# Editing an antibody Fv against a DUF2188 domain-containing protein

The target was a DUF2188 domain-containing protein from Burkholderiales.

Target sequence: MTERTQWHESTIPMDGQQILIRTRHLPNGWDWQVRMGEEDLDNPAGLADTQERAISAALHEAAGRAI

Starting Fv, numbered sequentially along each chain: VH: QVQLQQSGPDVVRPGVSVKISCKGSGYNANIQQTHWVKQSHAKSLEWIGVIYPRKGETKYNQKFKGKAAITVDKSSSTAYLELARLTSEDSAIYYCASYFKSDNGEYWGQGTSVTVSS VL: DIVLTQSPATLSVTPGDSVSLSCRASQTLVQLLHWYQQKSHESPRLLIKYMALSESGIPSRFSGSGSGTDFTLSINSVETEDFGMYFCQQVAKFPRTFGAGTKLELK

All structures and binding outcomes here were computed, and none was tested by experiment.

## Light-chain L53N

As a result of light-chain L53N, predicted affinity fell sharply, so the starting design remained the reference, the best design so far. Leu53, in CDR-L2, had packed against Ser56 and His60 on the target helix, whereas Asn reached only Ser56. Neighbouring light-chain Ala52 also lost its packing on target Glu52 and Arg53 and its backbone hydrogen bond to Ser56. The shorter, polar side chain probably supported this loop less well.

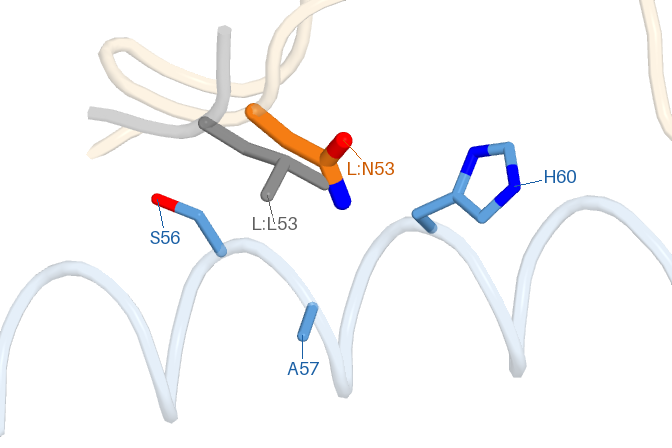
Light-chain L53N beside target Ser56, Ala57 and His60, with the old side chain gray, the new one orange and target residues blue. Each close-up shows one of several predicted models, with close polar atoms joined by dashes; a bond that most other predictions lack is treated as absent in the text.

## Light-chain V30Y and Q31N

In the variant with light-chain V30Y and Q31N, predicted recognition of the target about equalled that of the reference, and neither edit was kept. In CDR-L1, Tyr30 extended valine's contact with target Ile12 to Pro13. Asn31 packed on target Ile55 and Leu59 but lacked glutamine's hydrogen bonds to Ser56 and the Glu52 backbone. A gain and a loss may have cancelled, though the pair could not establish that.

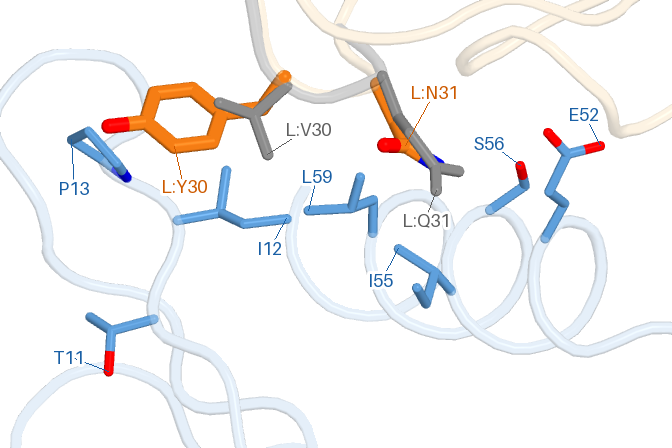
Light-chain V30Y and Q31N with target Ile12, Pro13, Glu52, Ile55, Ser56 and Leu59.

## Light-chain L53I

Light-chain L53I likely made the Fv a looser binder than the reference, and it was dropped. Ile still packed on target Ser56 and His60, and new contacts formed elsewhere with target Ala63 and Arg53. However, light-chain Gln31 lost its hydrogen bonds and light-chain Leu32 left target Ile12. Isoleucine branches closer to the backbone than leucine, which suggested that shape mattered here as well as hydrophobicity.

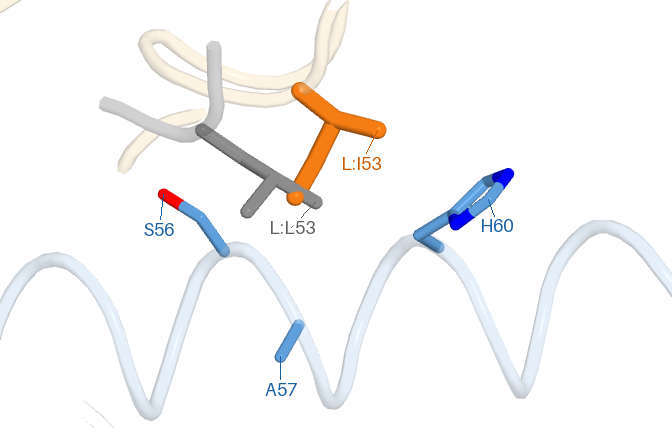
Light-chain L53I with target Ser56, Ala57 and His60.

## Light-chain A52L

The light-chain A52L variant was predicted to bind much more tightly and became the reference. Like alanine, this CDR-L2 leucine packed on target Glu52 and Arg53, while its backbone hydrogen bond moved from Ser56 to Arg53. Charged residues have nonpolar stems, and the larger side chain plausibly covered them better.

Elsewhere, heavy-chain Gln33 gained a hydrogen bond to the backbone of target Ala63, and heavy-chain Tyr52 reached Ala66. Some light-chain packing was lost, including that of Leu53 on target His60.

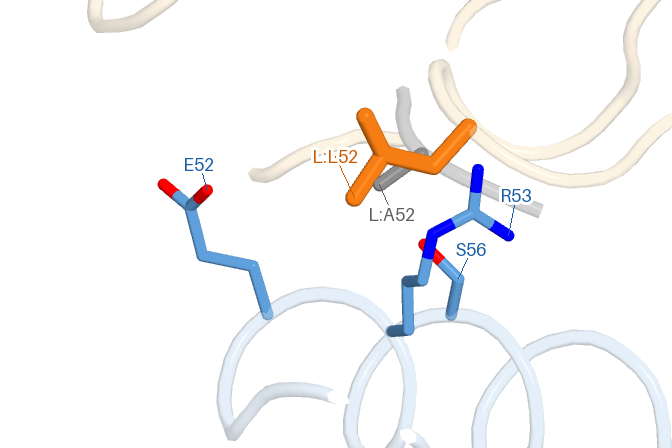
Light-chain A52L with target Glu52, Arg53 and Ser56.

## Heavy-chain K55D and light-chain Y50H

The variant with heavy-chain K55D and light-chain Y50H was expected to bind far less tightly than the reference and was discarded. Lys55, in CDR-H2, had only grazed target Ile67, and Asp made no stable contact. In CDR-L2, Tyr50 had packed on target Ser56, Leu59 and His60, with a backbone hydrogen bond to Ser56. His50 still hydrogen-bonded to Ser56 but lost His60.

The pose shifted, taking heavy-chain Tyr52 and Arg54 off target Ile67 and placing Arg54 near the like charge of target Arg65. Either the smaller ring or the charge reversal could have driven this.

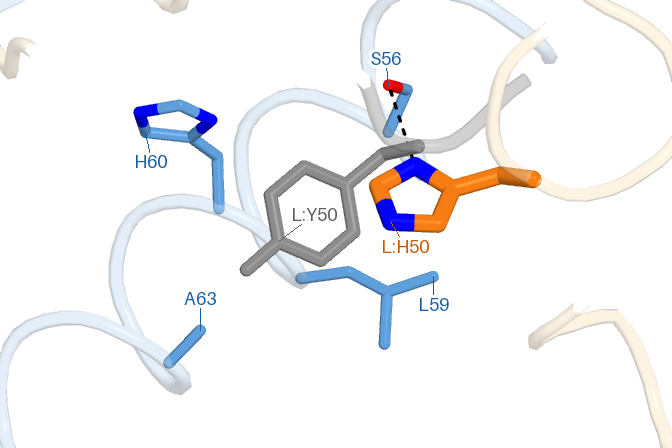
Light-chain Y50H with target Ser56, Leu59, His60 and Ala63.

## Heavy-chain Q32L

With heavy-chain Q32L, predicted affinity decreased, and the reference stood. This CDR-H1 residue traded packing on target Ile67 for packing on Gly64, and heavy-chain Arg54 also lost Ile67. A nonpolar side chain may have been poorly suited to the end of the helix, where backbone groups tend to be exposed.

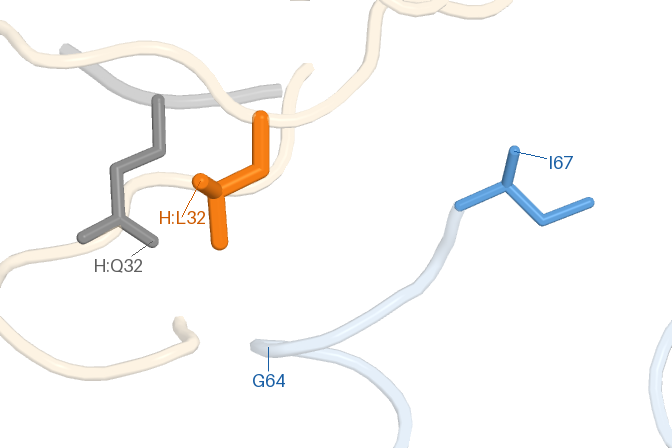
Heavy-chain Q32L with target Gly64 and Ile67.

## Light-chain V30Y and L52V

In the variant with light-chain V30Y and L52V, predicted recognition improved, and both edits entered the reference. Tyr30 again covered target Pro13 as well as Ile12. Val52 kept the packing on target Glu52 and Arg53 without leucine's backbone hydrogen bond, and light-chain Leu53 gained contact with Arg53. Broader coverage of the target strand, a snugger fit on the helix, or both could have explained the gain.

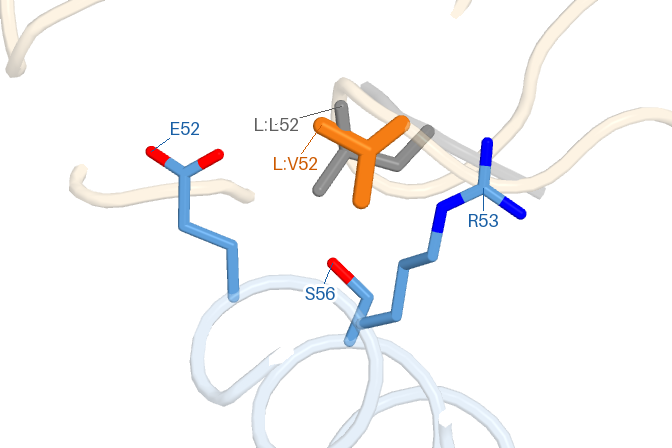
Light-chain L52V with target Glu52, Arg53 and Ser56.

## Heavy-chain Y52I and light-chain L53Y

Heavy-chain Y52I with light-chain L53Y likely made the Fv a much looser binder, and the pair was set aside. The CDR-H2 tyrosine had packed on target Ala66 and Ile67, whereas isoleucine scarcely reached Ile67. Light-chain Tyr53 left target Arg53 and lay across Ser56, Ala57 and His60, while light-chain Lys49 gained a hydrogen bond to His60. The blame could not be divided, but the new contacts evidently did not compensate.

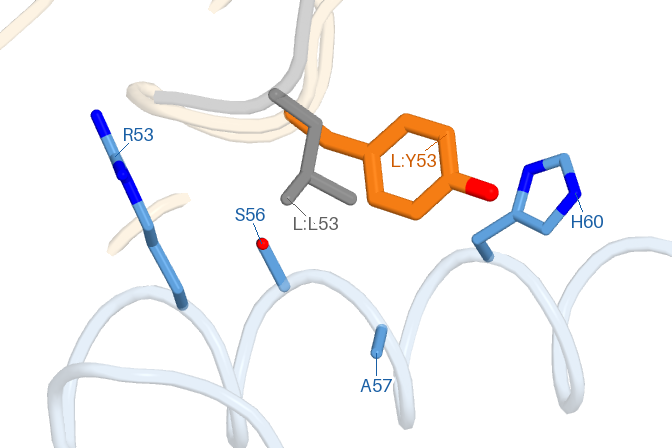
Light-chain L53Y with target Arg53, Ser56, Ala57 and His60.

## Heavy-chain Q32N

The heavy-chain Q32N variant was predicted to bind about as tightly as the reference, which was retained. Gln32 by now only brushed target Ile67, and Asn instead hydrogen-bonded to the backbone of Gly64. Together with the leucine result, this suggested a preference for a polar amide. The new bond may have merely replaced one with water.

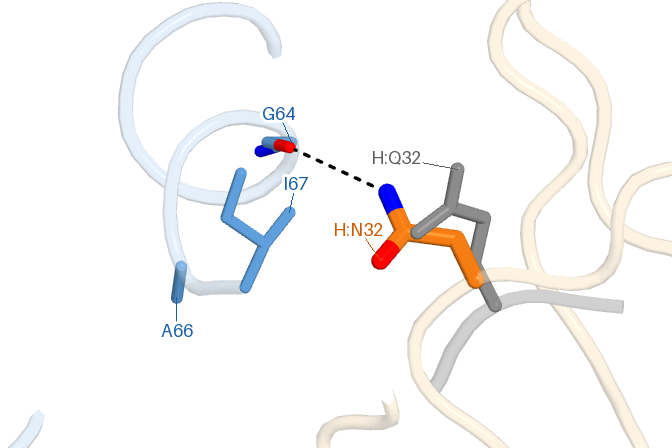
Heavy-chain Q32N with target Gly64, Ala66 and Ile67.

## Light-chain F94L

The light-chain F94L variant was expected to bind less tightly than the reference and was not kept. Both residues, in CDR-L3, packed on Asp15 in a target loop. The heavy chain gained contacts with target His60, Ala63 and Gly64, but its Tyr52 lost Ala66, and light-chain Leu53 lost target Arg53. A flat ring may have seated the loop better, although the contacts gave no clear explanation.

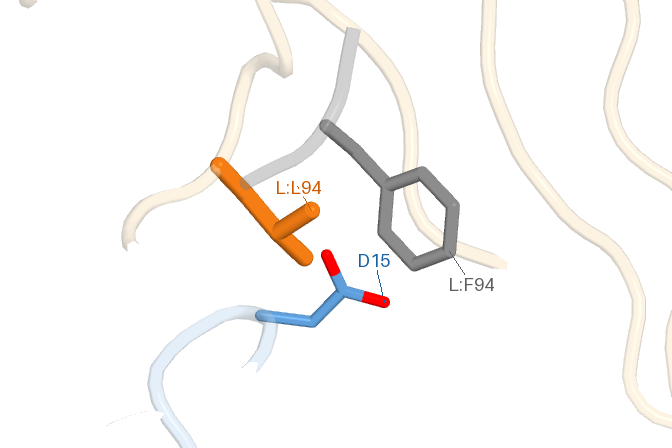
Light-chain F94L with target Asp15.

## Light-chain Y30F

After light-chain Y30F, predicted affinity held, and tyrosine stayed in the reference. Phenylalanine packed on target Ile12 and Pro13 just as tyrosine had. The hydroxyl therefore seemed dispensable, as would be expected for a ring resting on nonpolar side chains.

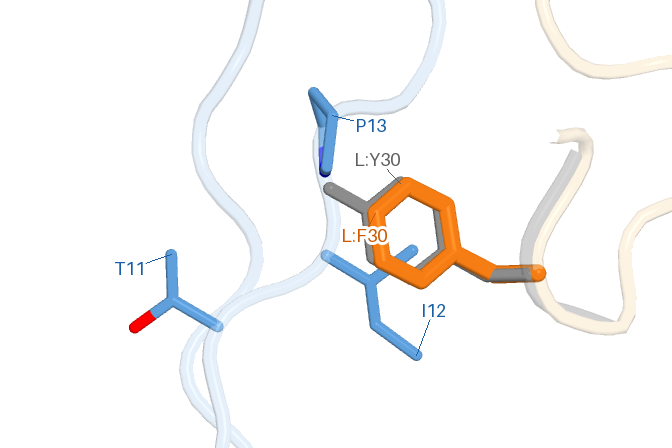
Light-chain Y30F with target Thr11, Ile12 and Pro13.

## Light-chain R96S

In the light-chain R96S variant, predicted recognition was poorer than in the reference, so arginine was kept. Arg96, in CDR-L3, had formed a salt bridge with target Asp15. Serine, short and uncharged, made no lasting contact with the target. With no other contact changes seen, the lost charge pair was the most likely cause.

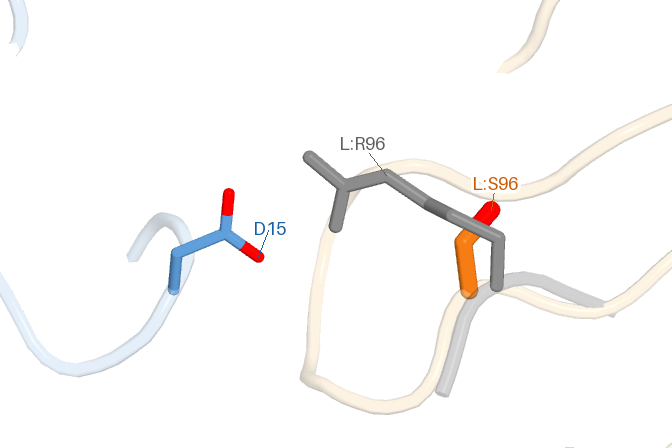
Light-chain R96S with target Asp15.

## Heavy-chain Y99S

Heavy-chain Y99S likely left binding neither tighter nor looser, and the reference was unchanged. The CDR-H3 tyrosine had packed on target Gly64, while serine barely reached Ile67. Heavy-chain Gln33 gained packing on target Ile67, and heavy-chain Lys55 a hydrogen bond to the Ala66 backbone. These may have offset the missing ring and the lost packing of heavy-chain Tyr52 on Ala66 and light-chain Lys49 on His60.

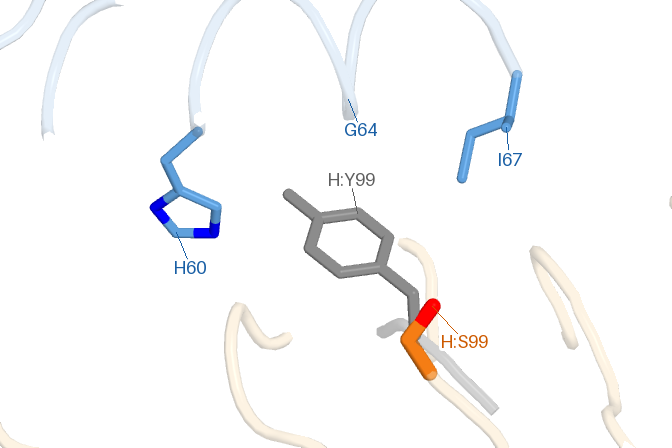
Heavy-chain Y99S with target His60, Gly64 and Ile67.

## Light-chain Y30H

The light-chain Y30H variant was predicted to bind about as tightly as the reference and was not adopted. Histidine preserved the packing on target Ile12 and Pro13 despite being smaller and more polar. This site appeared to accept a flat ring with little regard for its exact chemistry.

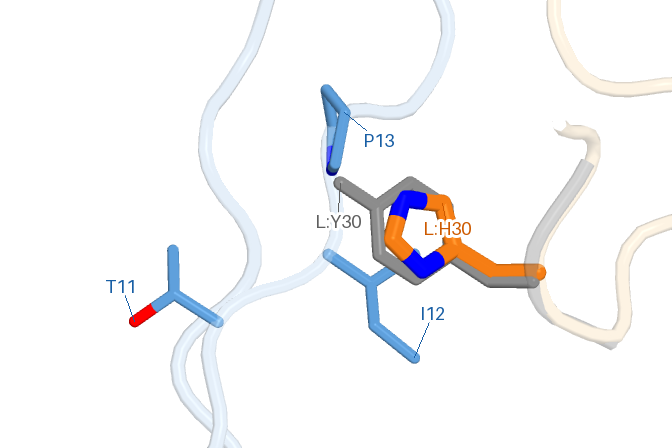
Light-chain Y30H with target Thr11, Ile12 and Pro13.

## Light-chain V52E and A92W

The variant with light-chain V52E and A92W was expected to bind far less tightly than the reference and was discarded. It could not be placed reliably on the target, so its contacts were unknown. Val52 had packed on target Glu52 and Arg53, and Ala92, in CDR-L3, had shared a backbone-to-backbone hydrogen bond with target Asp15. Glutamate may have been repelled by target Glu52, or tryptophan may have crowded the Asp15 loop.

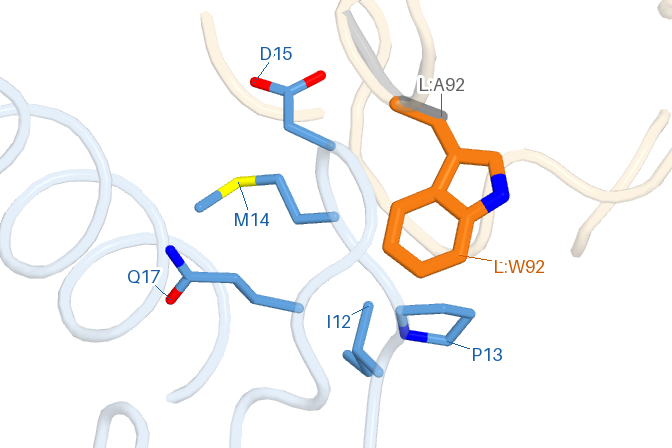
Light-chain A92W, with the variant laid onto the earlier design's pose, near target Ile12, Pro13, Met14, Asp15 and Gln17.

## Heavy-chain R54S and light-chain Y50I

As a result of heavy-chain R54S and light-chain Y50I, predicted affinity decreased, and neither edit was carried forward. Ser54, in CDR-H2, lost arginine's packing on target Ile67. Ile50 kept tyrosine's contacts with target Ser56, Leu59 and His60, including the backbone hydrogen bond. Heavy-chain Tyr52 also left target Ala66, and light-chain Leu53 left Arg53. Thinner coverage of the target's C-terminus was one plausible cause, but isoleucine may also have fitted the same neighbours less well.

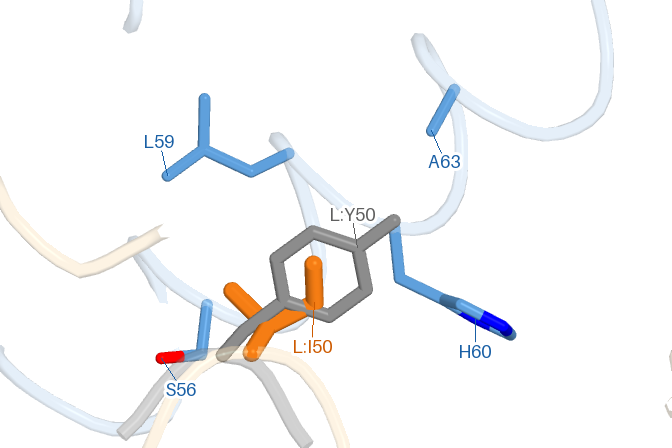
Light-chain Y50I with target Ser56, Leu59, His60 and Ala63.

## Light-chain Y50G and F94W

In the variant with light-chain Y50G and F94W, predicted recognition was far poorer, and the reference stood. No trustworthy bound arrangement emerged. Glycine removed the ring that had lain on target Ser56, Leu59 and His60, while tryptophan enlarged the one against target Asp15. A cavity with a more flexible CDR-L2, crowding at CDR-L3, or both could have been responsible.

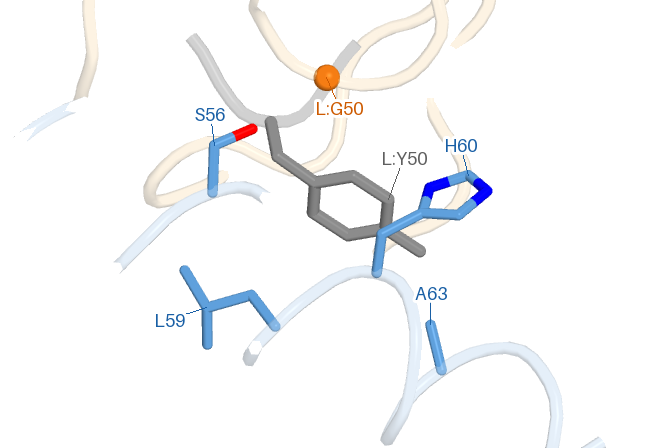
Light-chain Y50G with target Ser56, Leu59, His60 and Ala63.

## The best design and what the predictions favored

The best design carried light-chain V30Y and A52V, the latter reached by way of leucine. Its interface was confidently modelled, and it was predicted to bind far better than the starting Fv.

Its sequence: VH: QVQLQQSGPDVVRPGVSVKISCKGSGYNANIQQTHWVKQSHAKSLEWIGVIYPRKGETKYNQKFKGKAAITVDKSSSTAYLELARLTSEDSAIYYCASYFKSDNGEYWGQGTSVTVSS VL: DIVLTQSPATLSVTPGDSVSLSCRASQTLYQLLHWYQQKSHESPRLLIKYMVLSESGIPSRFSGSGSGTDFTLSINSVETEDFGMYFCQQVAKFPRTFGAGTKLELK

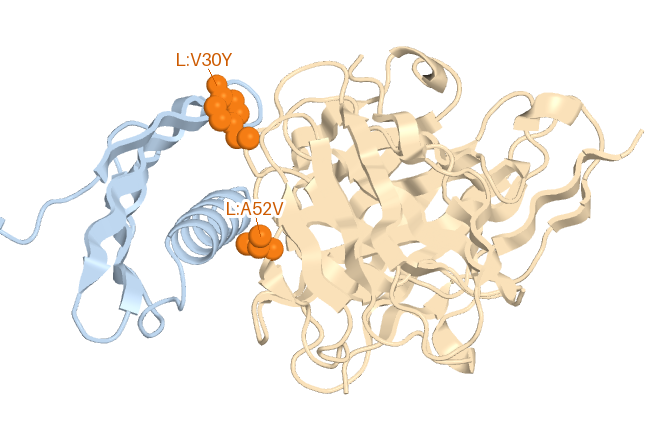
The whole final complex, with the target pale blue, the binder pale orange and side chains that differ from the start as orange spheres.

Along the target helix from Glu52 to His60, the predictions favored close packing by CDR-L2. This meant a medium-sized aliphatic residue, Val or Leu, at light-chain 52, and Leu at light-chain 53, where even Ile was worse. Tyr at light-chain 50 and the hydrogen-bonding Gln at light-chain 31 were reasonable to keep, although they were only ever changed alongside other edits.

At target Asp15, the predictions favored a salt bridge from light-chain Arg96 and packing from light-chain Phe94. Over target Ile12 and Pro13, Tyr, Phe and His served about equally at light-chain 30. Near the target's C-terminus, heavy-chain Tyr52 and Arg54 supplied packing, heavy-chain 32 did better with an amide than with Leu, and heavy-chain 99 tolerated losing its ring.

The clearest things to avoid were replacing light-chain Leu53, removing the positive charge facing Asp15 and shrinking light-chain Phe94. Paired edits also cast suspicion on a small residue at light-chain 50, an acid at light-chain 52, tryptophan beside the Asp15 loop and loss of heavy-chain packing on Ile67.